The target was the ribonuclease VapC from Thermococcaceae.

Target sequence: MKVYVDVNVLYYFLTANEEFGERARDLLERYSGNMITSALTVWQLYILFRRQKTKLNITDILLDLGIEVVPLTMEILRNAERCKKLDFDDALHYATMRAHGIRTILSNDKDFDKVDVERVF

Starting nanobody, numbered sequentially along the chain: QVQLQESGGGLVQAGGSLRLSCAVSGIPISFALMYWYRQAPGKQRELVAIIGFLGRTKYADSAKGRFTISRDNTKNTVYLQMDNLKPEDTAVYYCNAIYDLEEYWGQGTQVTVSS

Modelled complex:
Amino acid sequence: MKVYVDVNVLYYFLTANEEFGERARDLLERYSGNMITSALTVWQLYILFRRQKTKLNITDILLDLGIEVVPLTMEILRNAERCKKLDFDDALHYATMRAHGIRTILSNDKDFDKVDVERVF
Amino acid sequence: QVQLQESGGGLVQAGGSLRLSCAVSGIPISFALMYWYRQAPGKQRELVAIIGFLGRTKYADSAKGRFTISRDNTKNTVYLQMDNLKPEDTAVYYCNAIYDLEEYWGQGTQVTVSS
Repeated sequence: MKVYVDVNVLYYFLTANEEFGERARDLLERYSGNMITSALTVWQLYILFRRQKTKLNITDILLDLGIEVVPLTMEILRNAERCKKLDFDDALHYATMRAHGIRTILSNDKDFDKVDVERVF
Repeated sequence: QVQLQESGGGLVQAGGSLRLSCAVSGIPISFALMYWYRQAPGKQRELVAIIGFLGRTKYADSAKGRFTISRDNTKNTVYLQMDNLKPEDTAVYYCNAIYDLEEYWGQGTQVTVSS
């Protein structure tokens, strides 16, 4: 069963966050081989790491983690615009989950409790 | 400071085995992507094996079936078990890590396989 991985879990893991890094690692291990995220998430990670002048590609890192990256389509964009319960970034993640029949999100963002998904953190 | 220290290289007869170690200090390998590379004289450095953040392994075609990458998070050490060695495996072997999107390299260990 596939789960959707939110940017905050990836960020906590990749930075070895003092408070949440181990929790994020345990989640990624638990769902290894069954993880999906959005092209939006890749963009968000590049923004978060923009001060680091590294030659490393975020997409290669996600591939190594066994996380499938799916496209951000016009249909997903339109469905996100119709979602009034979430801000637009979260609405895009949610619309992506729906487009792929995914009901579980790995996320520390409690705003996902407002929609019909199971949030795990 | 982050330090990657390779060991276990040496001279071995064709068909023999060696086990390389990469002892890591300054970062926990449980949050790192770990690699073995090698570089033969006059050649470009080439990937040999990867052990990913979550323990998934991948191998270059030249290494498949003969080499095994592993790690021990409690010793903060990565290993490369090399079996059925061939003269073309002669190279300096390097440990490489990605942690917090930064890249770190060891100094290398020489492996020489004689006919």

Every structure and binding outcome described here was predicted by computation, not measured.

## Variant 1

The L33H/F53L/Y99W form of the binder was predicted to grip the target far less tightly than the starting design, which remained the current lead. In CDR2, L53 lost phenylalanine's packing against target L14 and I61, perhaps underfilling a hydrophobic patch, and binder L101 lost its backbone hydrogen bond to target T54. Gains, including a hydrogen bond from H33 to target D64 and contact between W99 and target T15, did not compensate.

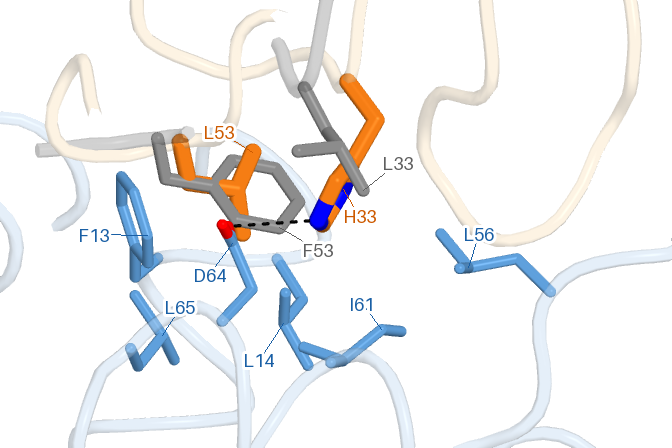
F53L and L33H near target L14, I61 and D64, with old side chains gray, new ones orange and target residues blue. These views use one predicted model apiece and draw its polar contacts as dashes; the discussion ignores those that don't recur across predictions.

## Variant 2

F31S/I98F/D100S left the nanobody a weaker predicted binder. In CDR1, F31 had lain against target F13, A16, G21, E22 and R25, whereas the small serine only grazed F13 and R25. In CDR3, S100 traded a backbone pairing with target L14 for a hydrogen bond to T15, while F98 still met target L56.

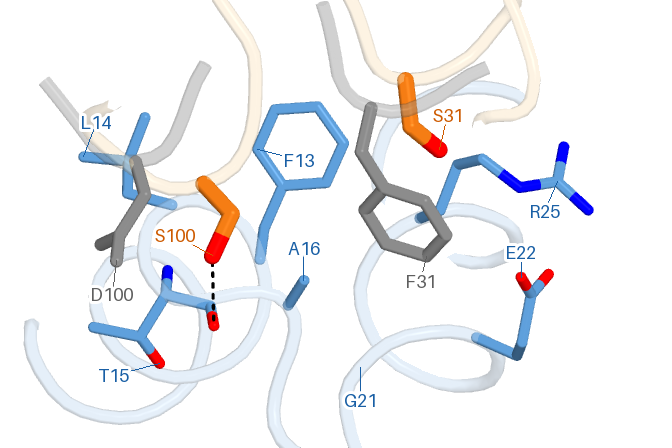
F31S and D100S beside target F13, L14, T15 and R25.

## Variant 3

With F31H/Y99I/D100Y, the binder ranked below the current lead in predicted affinity. H31 hydrogen-bonded to the target F13 backbone but no longer covered E22 and R25. I99 lost hold of target A16, and Y100 replaced hydrogen bonds to target L14 and Q52 with packing against T15 and A16.

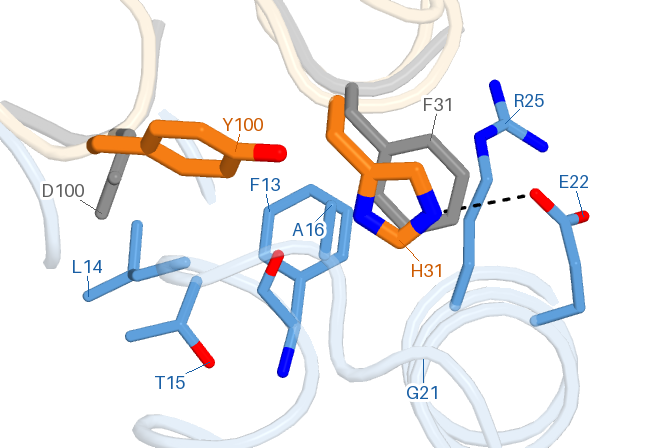
F31H and D100Y beside target F13, T15, A16 and E22.

## Variant 4

G52Y/F53R/R56H made predicted binding far weaker. The binder could not be placed reliably, so no new contacts could be read. Arginine plausibly suited F53's hydrophobic site (target F13, L14, I61 and L65) poorly, and tyrosine may have crowded the space near target D64.

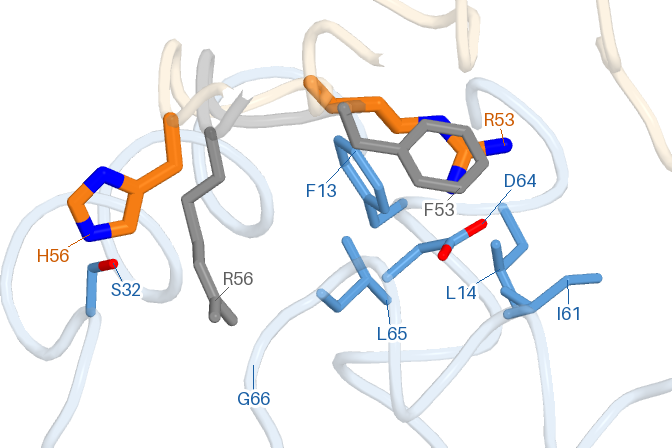
F53R and R56H with target F13, I61, D64 and L65.

## Variant 5

Checked in silico, S30Q/F53W/D100T looked like a large downgrade. Q30 gained a hydrogen bond to target E22, but the bulkier W53 lost contact with target L14 and the backbone hydrogen bond to D64. T100 also lost the pairing with target L14, suggesting that both loops sat less well.

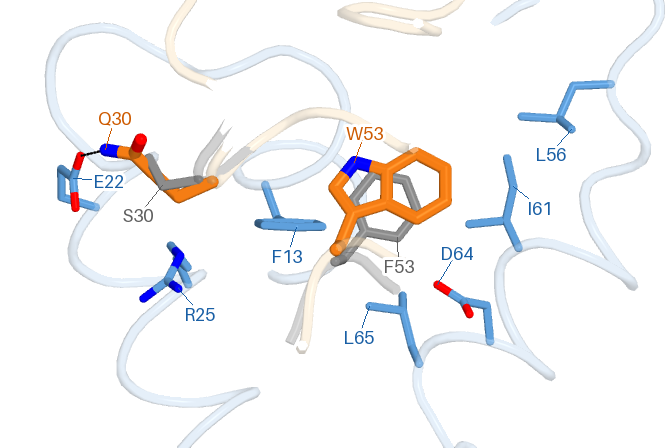
F53W and S30Q near target F13, E22, R25 and I61.

## Variant 6

The modelled interface after I98D/D100S was far less stable. D98 still touched target L56, but set a charge against a hydrophobic side chain, probably at a cost. S100 merely brushed target L14 and T15, without the earlier hydrogen bonds to L14 and Q52.

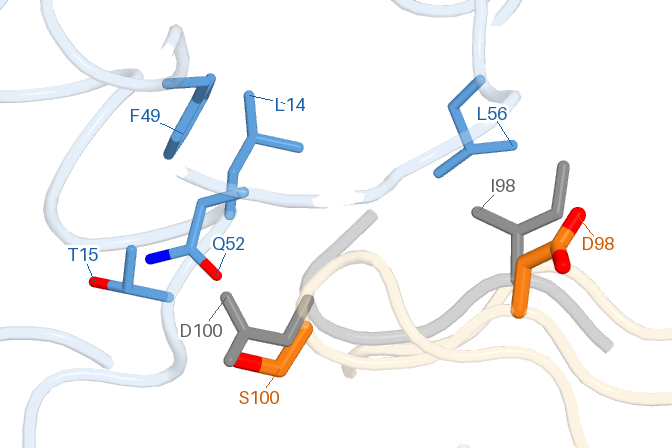
D100S and I98D near target L14, T15, Q52 and L56.

## Variant 7

The F53Y/R56K/E102T form was predicted to grip the target more tightly and became the current lead. Y53 kept phenylalanine's contacts, K56 made no lasting contact, and T102 stayed peripheral. The gain may have been indirect: binder D100 added packing against target T15 and a further hydrogen bond to Q52, while binder L101 reached target L14.

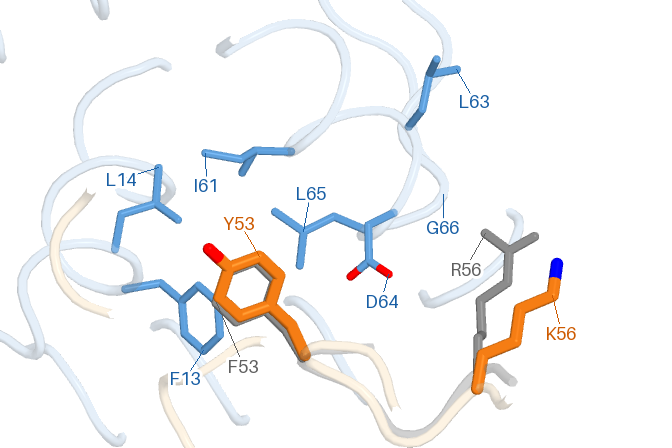
F53Y and R56K near target F13, I61, D64 and L65.

## Variant 8

L33H/Y53R/Y99Q left the nanobody a far weaker predicted binder. No dependable bound arrangement emerged. The substitutions removed aromatic rings from the hydrophobic patch and from beside target A16, and again put arginine at binder position 53.

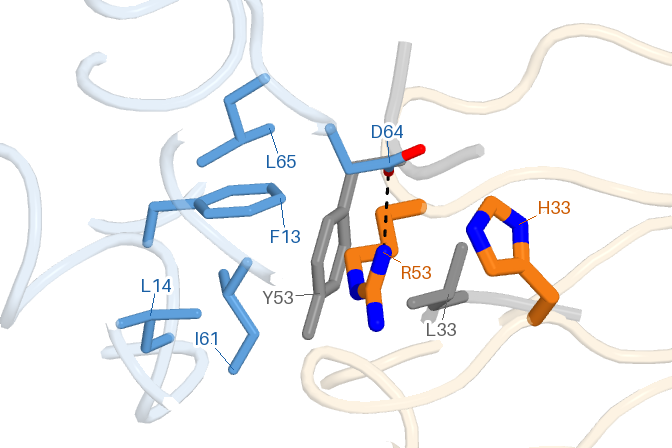
Y53R and L33H with target F13, L14, I61 and D64.

## Variant 9

With F31Q/L33F/G52V, predicted binding ranked far below that of the current lead. The binder's placement was uncertain. Losing F31's broad packing, or adding bulk where L33 and G52 had skimmed target D64, could have been responsible.

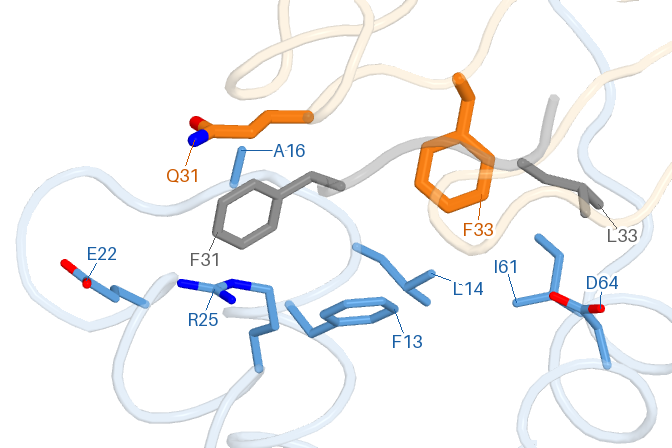
F31Q and L33F with target F13, A16, R25 and D64.

## Variant 10

F31D/G52A/Y53F made computed binding far weaker. No trustworthy complex was obtained. Since phenylalanine had already fitted position 53, suspicion fell on the added methyl at 52 and on D31, which replaced a ring with a negative charge near target E22.

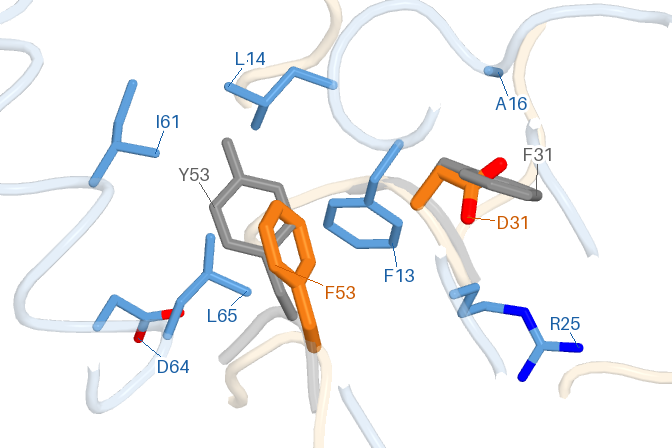
Y53F and F31D, laid onto the earlier design's pose, with target F13, A16, R25 and I61.

## Variant 11

In silico, Y53F/L101F appeared to be a large downgrade. F53 kept tyrosine's contacts, but F101 lost leucine's packing against target T54 and I61 and leaned on target Q52, which lost its hydrogen bonds to binder D100. The rigid ring at 101 was thus the likelier cause.

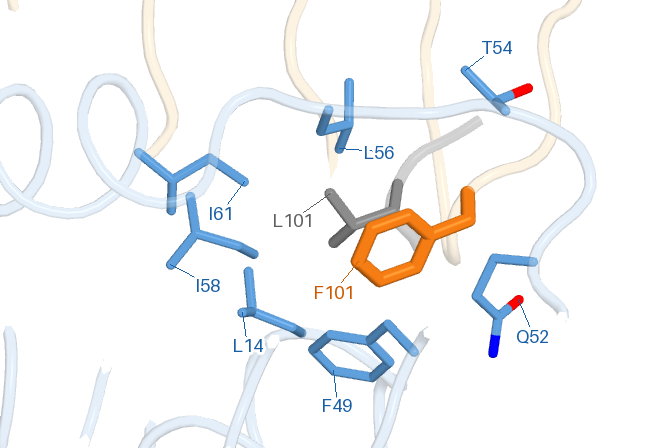
L101F among target L14, F49, Q52 and L56.

## Variant 12

After S30D/G52D, the predicted interface was far less stable. The binder adopted a different pose, with D30 making no lasting contact and D52 against target T15. G52 had lain close to target D64, so repulsion between carboxylates may have disfavored the original arrangement.

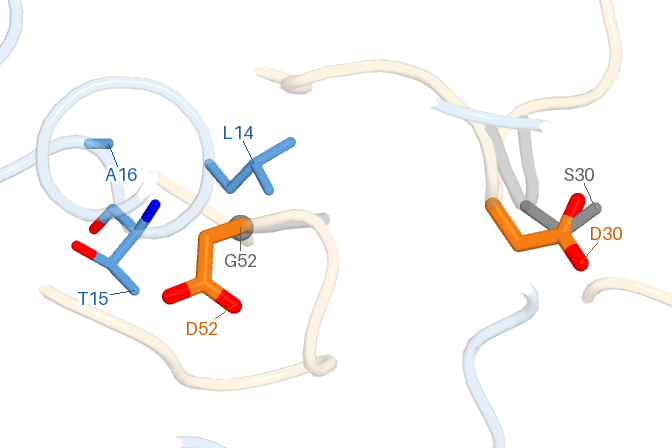
G52D and S30D near target L14, T15 and A16, with the old binder laid onto the new pose.

## Variant 13

The Y53D/I98D form was expected to hold the target far less tightly. Its position could not be modelled with confidence. Y53 had filled the hydrophobic patch and I98 had rested on target L56, and burying aspartate at either site would probably be costly.

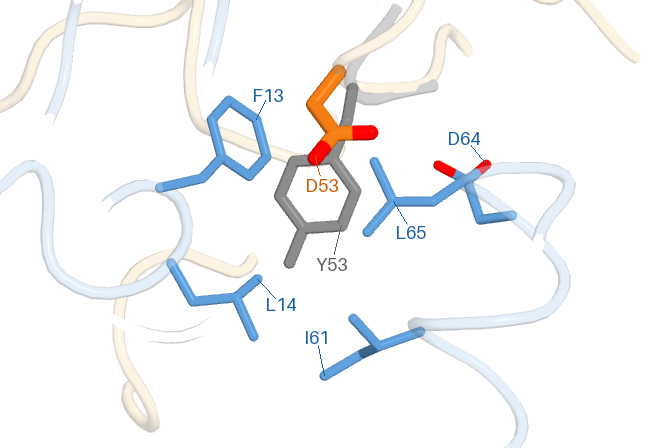
Y53D, laid onto the earlier design's pose, with target F13, L14, I61 and L65.

## Variant 14

G52A/Y53L/L101Y yielded a far weaker predicted binder. A52 remained marginal, while L53 shifted from target L14 and I61 toward L28 and E29, losing its backbone hydrogen bond to D64. Y101 made new hydrogen bonds but, like F101, left target I61 and pressed on Q52, and binder D100 again lost its bonds to that residue.

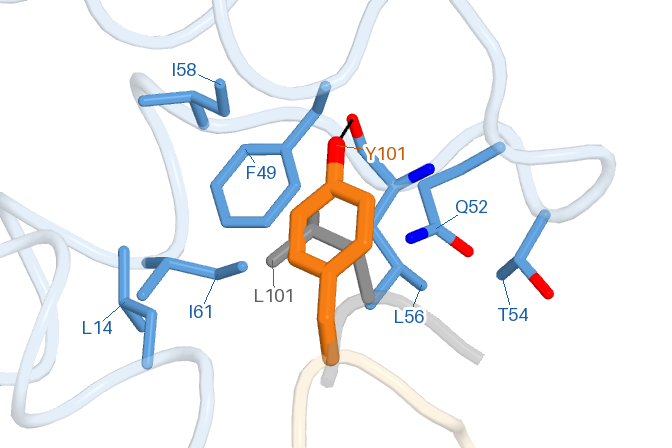
L101Y among target L14, F49, Q52, L56 and I58.

## Variant 15

With F31K/I98L/D100Y, the binder ranked far below the current lead in predicted affinity. No reliable complex was available to explain this. The loss of F31's ring or of D100's polar contacts seemed a likelier cause than the conservative change at 98.

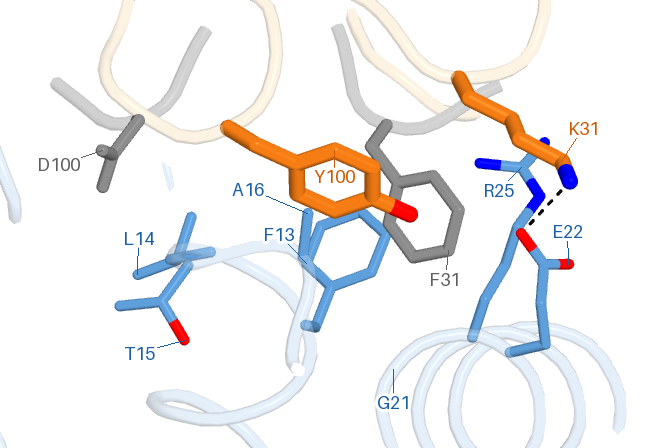
D100Y and F31K with target F13, L14, T15 and E22.

## Variant 16

S30G/Y53Q/Y99T made modelled binding far weaker. G30 stayed peripheral, but the polar Q53 retained only target F13 and L65, and T99 fell away from target A16. Binder L101 also lost target L14 and I61. A new salt bridge from binder K58 to target D64 apparently could not replace this hydrophobic packing.

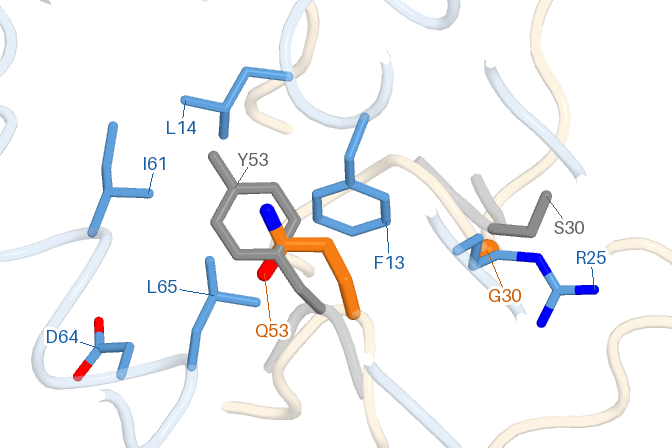
Y53Q and S30G near target F13, R25, I61 and L65.

## Variant 17

Evaluated in silico, L33R/D100N looked like an upgrade and became the current lead. Whereas L33 had scarcely reached target D64, the longer, positively charged R33 formed a salt bridge with it. N100, close to aspartate in shape, kept the backbone bonds to target L14 and Q52 but lost the additional bond to Q52. The salt bridge was the probable benefit, although neither substitution was tested alone.

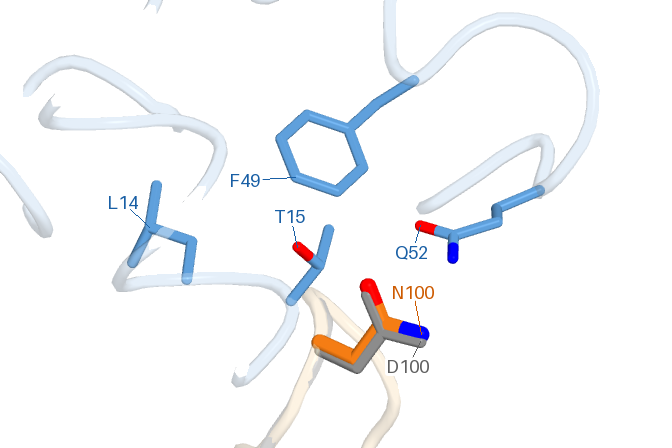
D100N beside target L14, T15, F49 and Q52.

## Variant 18

The predicted interface after P28R/Y53F/T102E was more stable, and this variant became the current lead. Unlike the uninvolved proline, R28 formed a salt bridge with target E22 and a hydrogen bond to the A16 backbone. The restored F53 added target L56, while E102 remained marginal. These gains apparently outweighed the loss of backbone hydrogen bonds from binder N100 and L101 to target Q52 and T54.

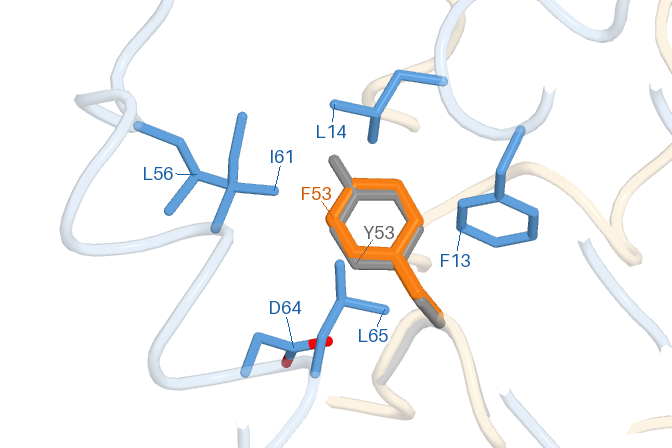
Y53F among target F13, L14, L56, I61 and L65.

## Variant 19

The R28K/Y35D/F53L form was predicted to grip the target about as tightly as the current lead, which was retained. K28 preserved the salt bridge with target E22, D35 lost target K55, and L53 lost target L14 and L56. Recovered backbone hydrogen bonds from binder N100 and L101 may have offset the reduced packing.

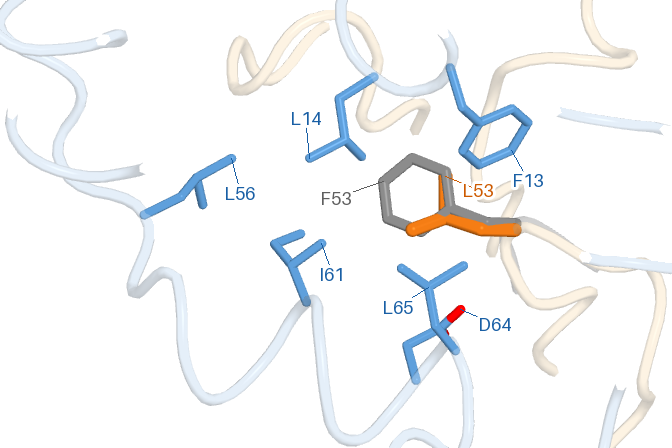
F53L among target F13, L14, L56, I61 and L65.

## The final design and the target's preferences

The best design was variant 18, predicted to bind far better than the starting nanobody, from which it differed by P28R/L33R/R56K/D100N.

Final sequence: QVQLQESGGGLVQAGGSLRLSCAVSGIRISFARMYWYRQAPGKQRELVAIIGFLGKTKYADSAKGRFTISRDNTKNTVYLQMDNLKPEDTAVYYCNAIYNLEEYWGQGTQVTVSS

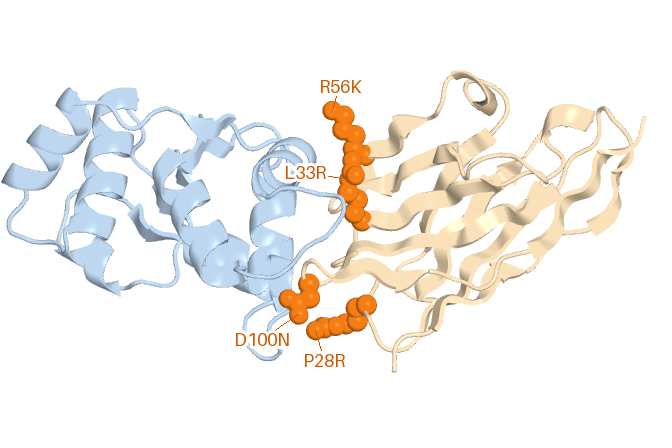
The final complex, with the target pale blue, the binder pale orange and side chains that differ from the start as orange spheres.

The predictions favored a hydrophobic core built from binder positions 31, 53 and 101. F31 covered the target surface from F13 to R25, phenylalanine or tyrosine at 53 filled the patch of target F13, L14, I61 and L65, and L101 fitted against target F49. Binder L54, I98 and Y99 extended this packing, and aspartate or asparagine at 100 preserved the backbone pairing with target L14. Around the core, complementary charges were favored: a basic residue at 28 facing target E22 and arginine at 33 facing target D64, while binder E103 paired with target K55.

Because substitutions always came in groups, the features to avoid were inferred from recurring patterns. Predicted binding fell in every variant that replaced binder F31, G52, I98 or Y99, put an aromatic ring at 101, or put a charged residue, glutamine or tryptophan at 53. Leucine at 53 was tolerated only in a design that already had basic residues at 28 and 33.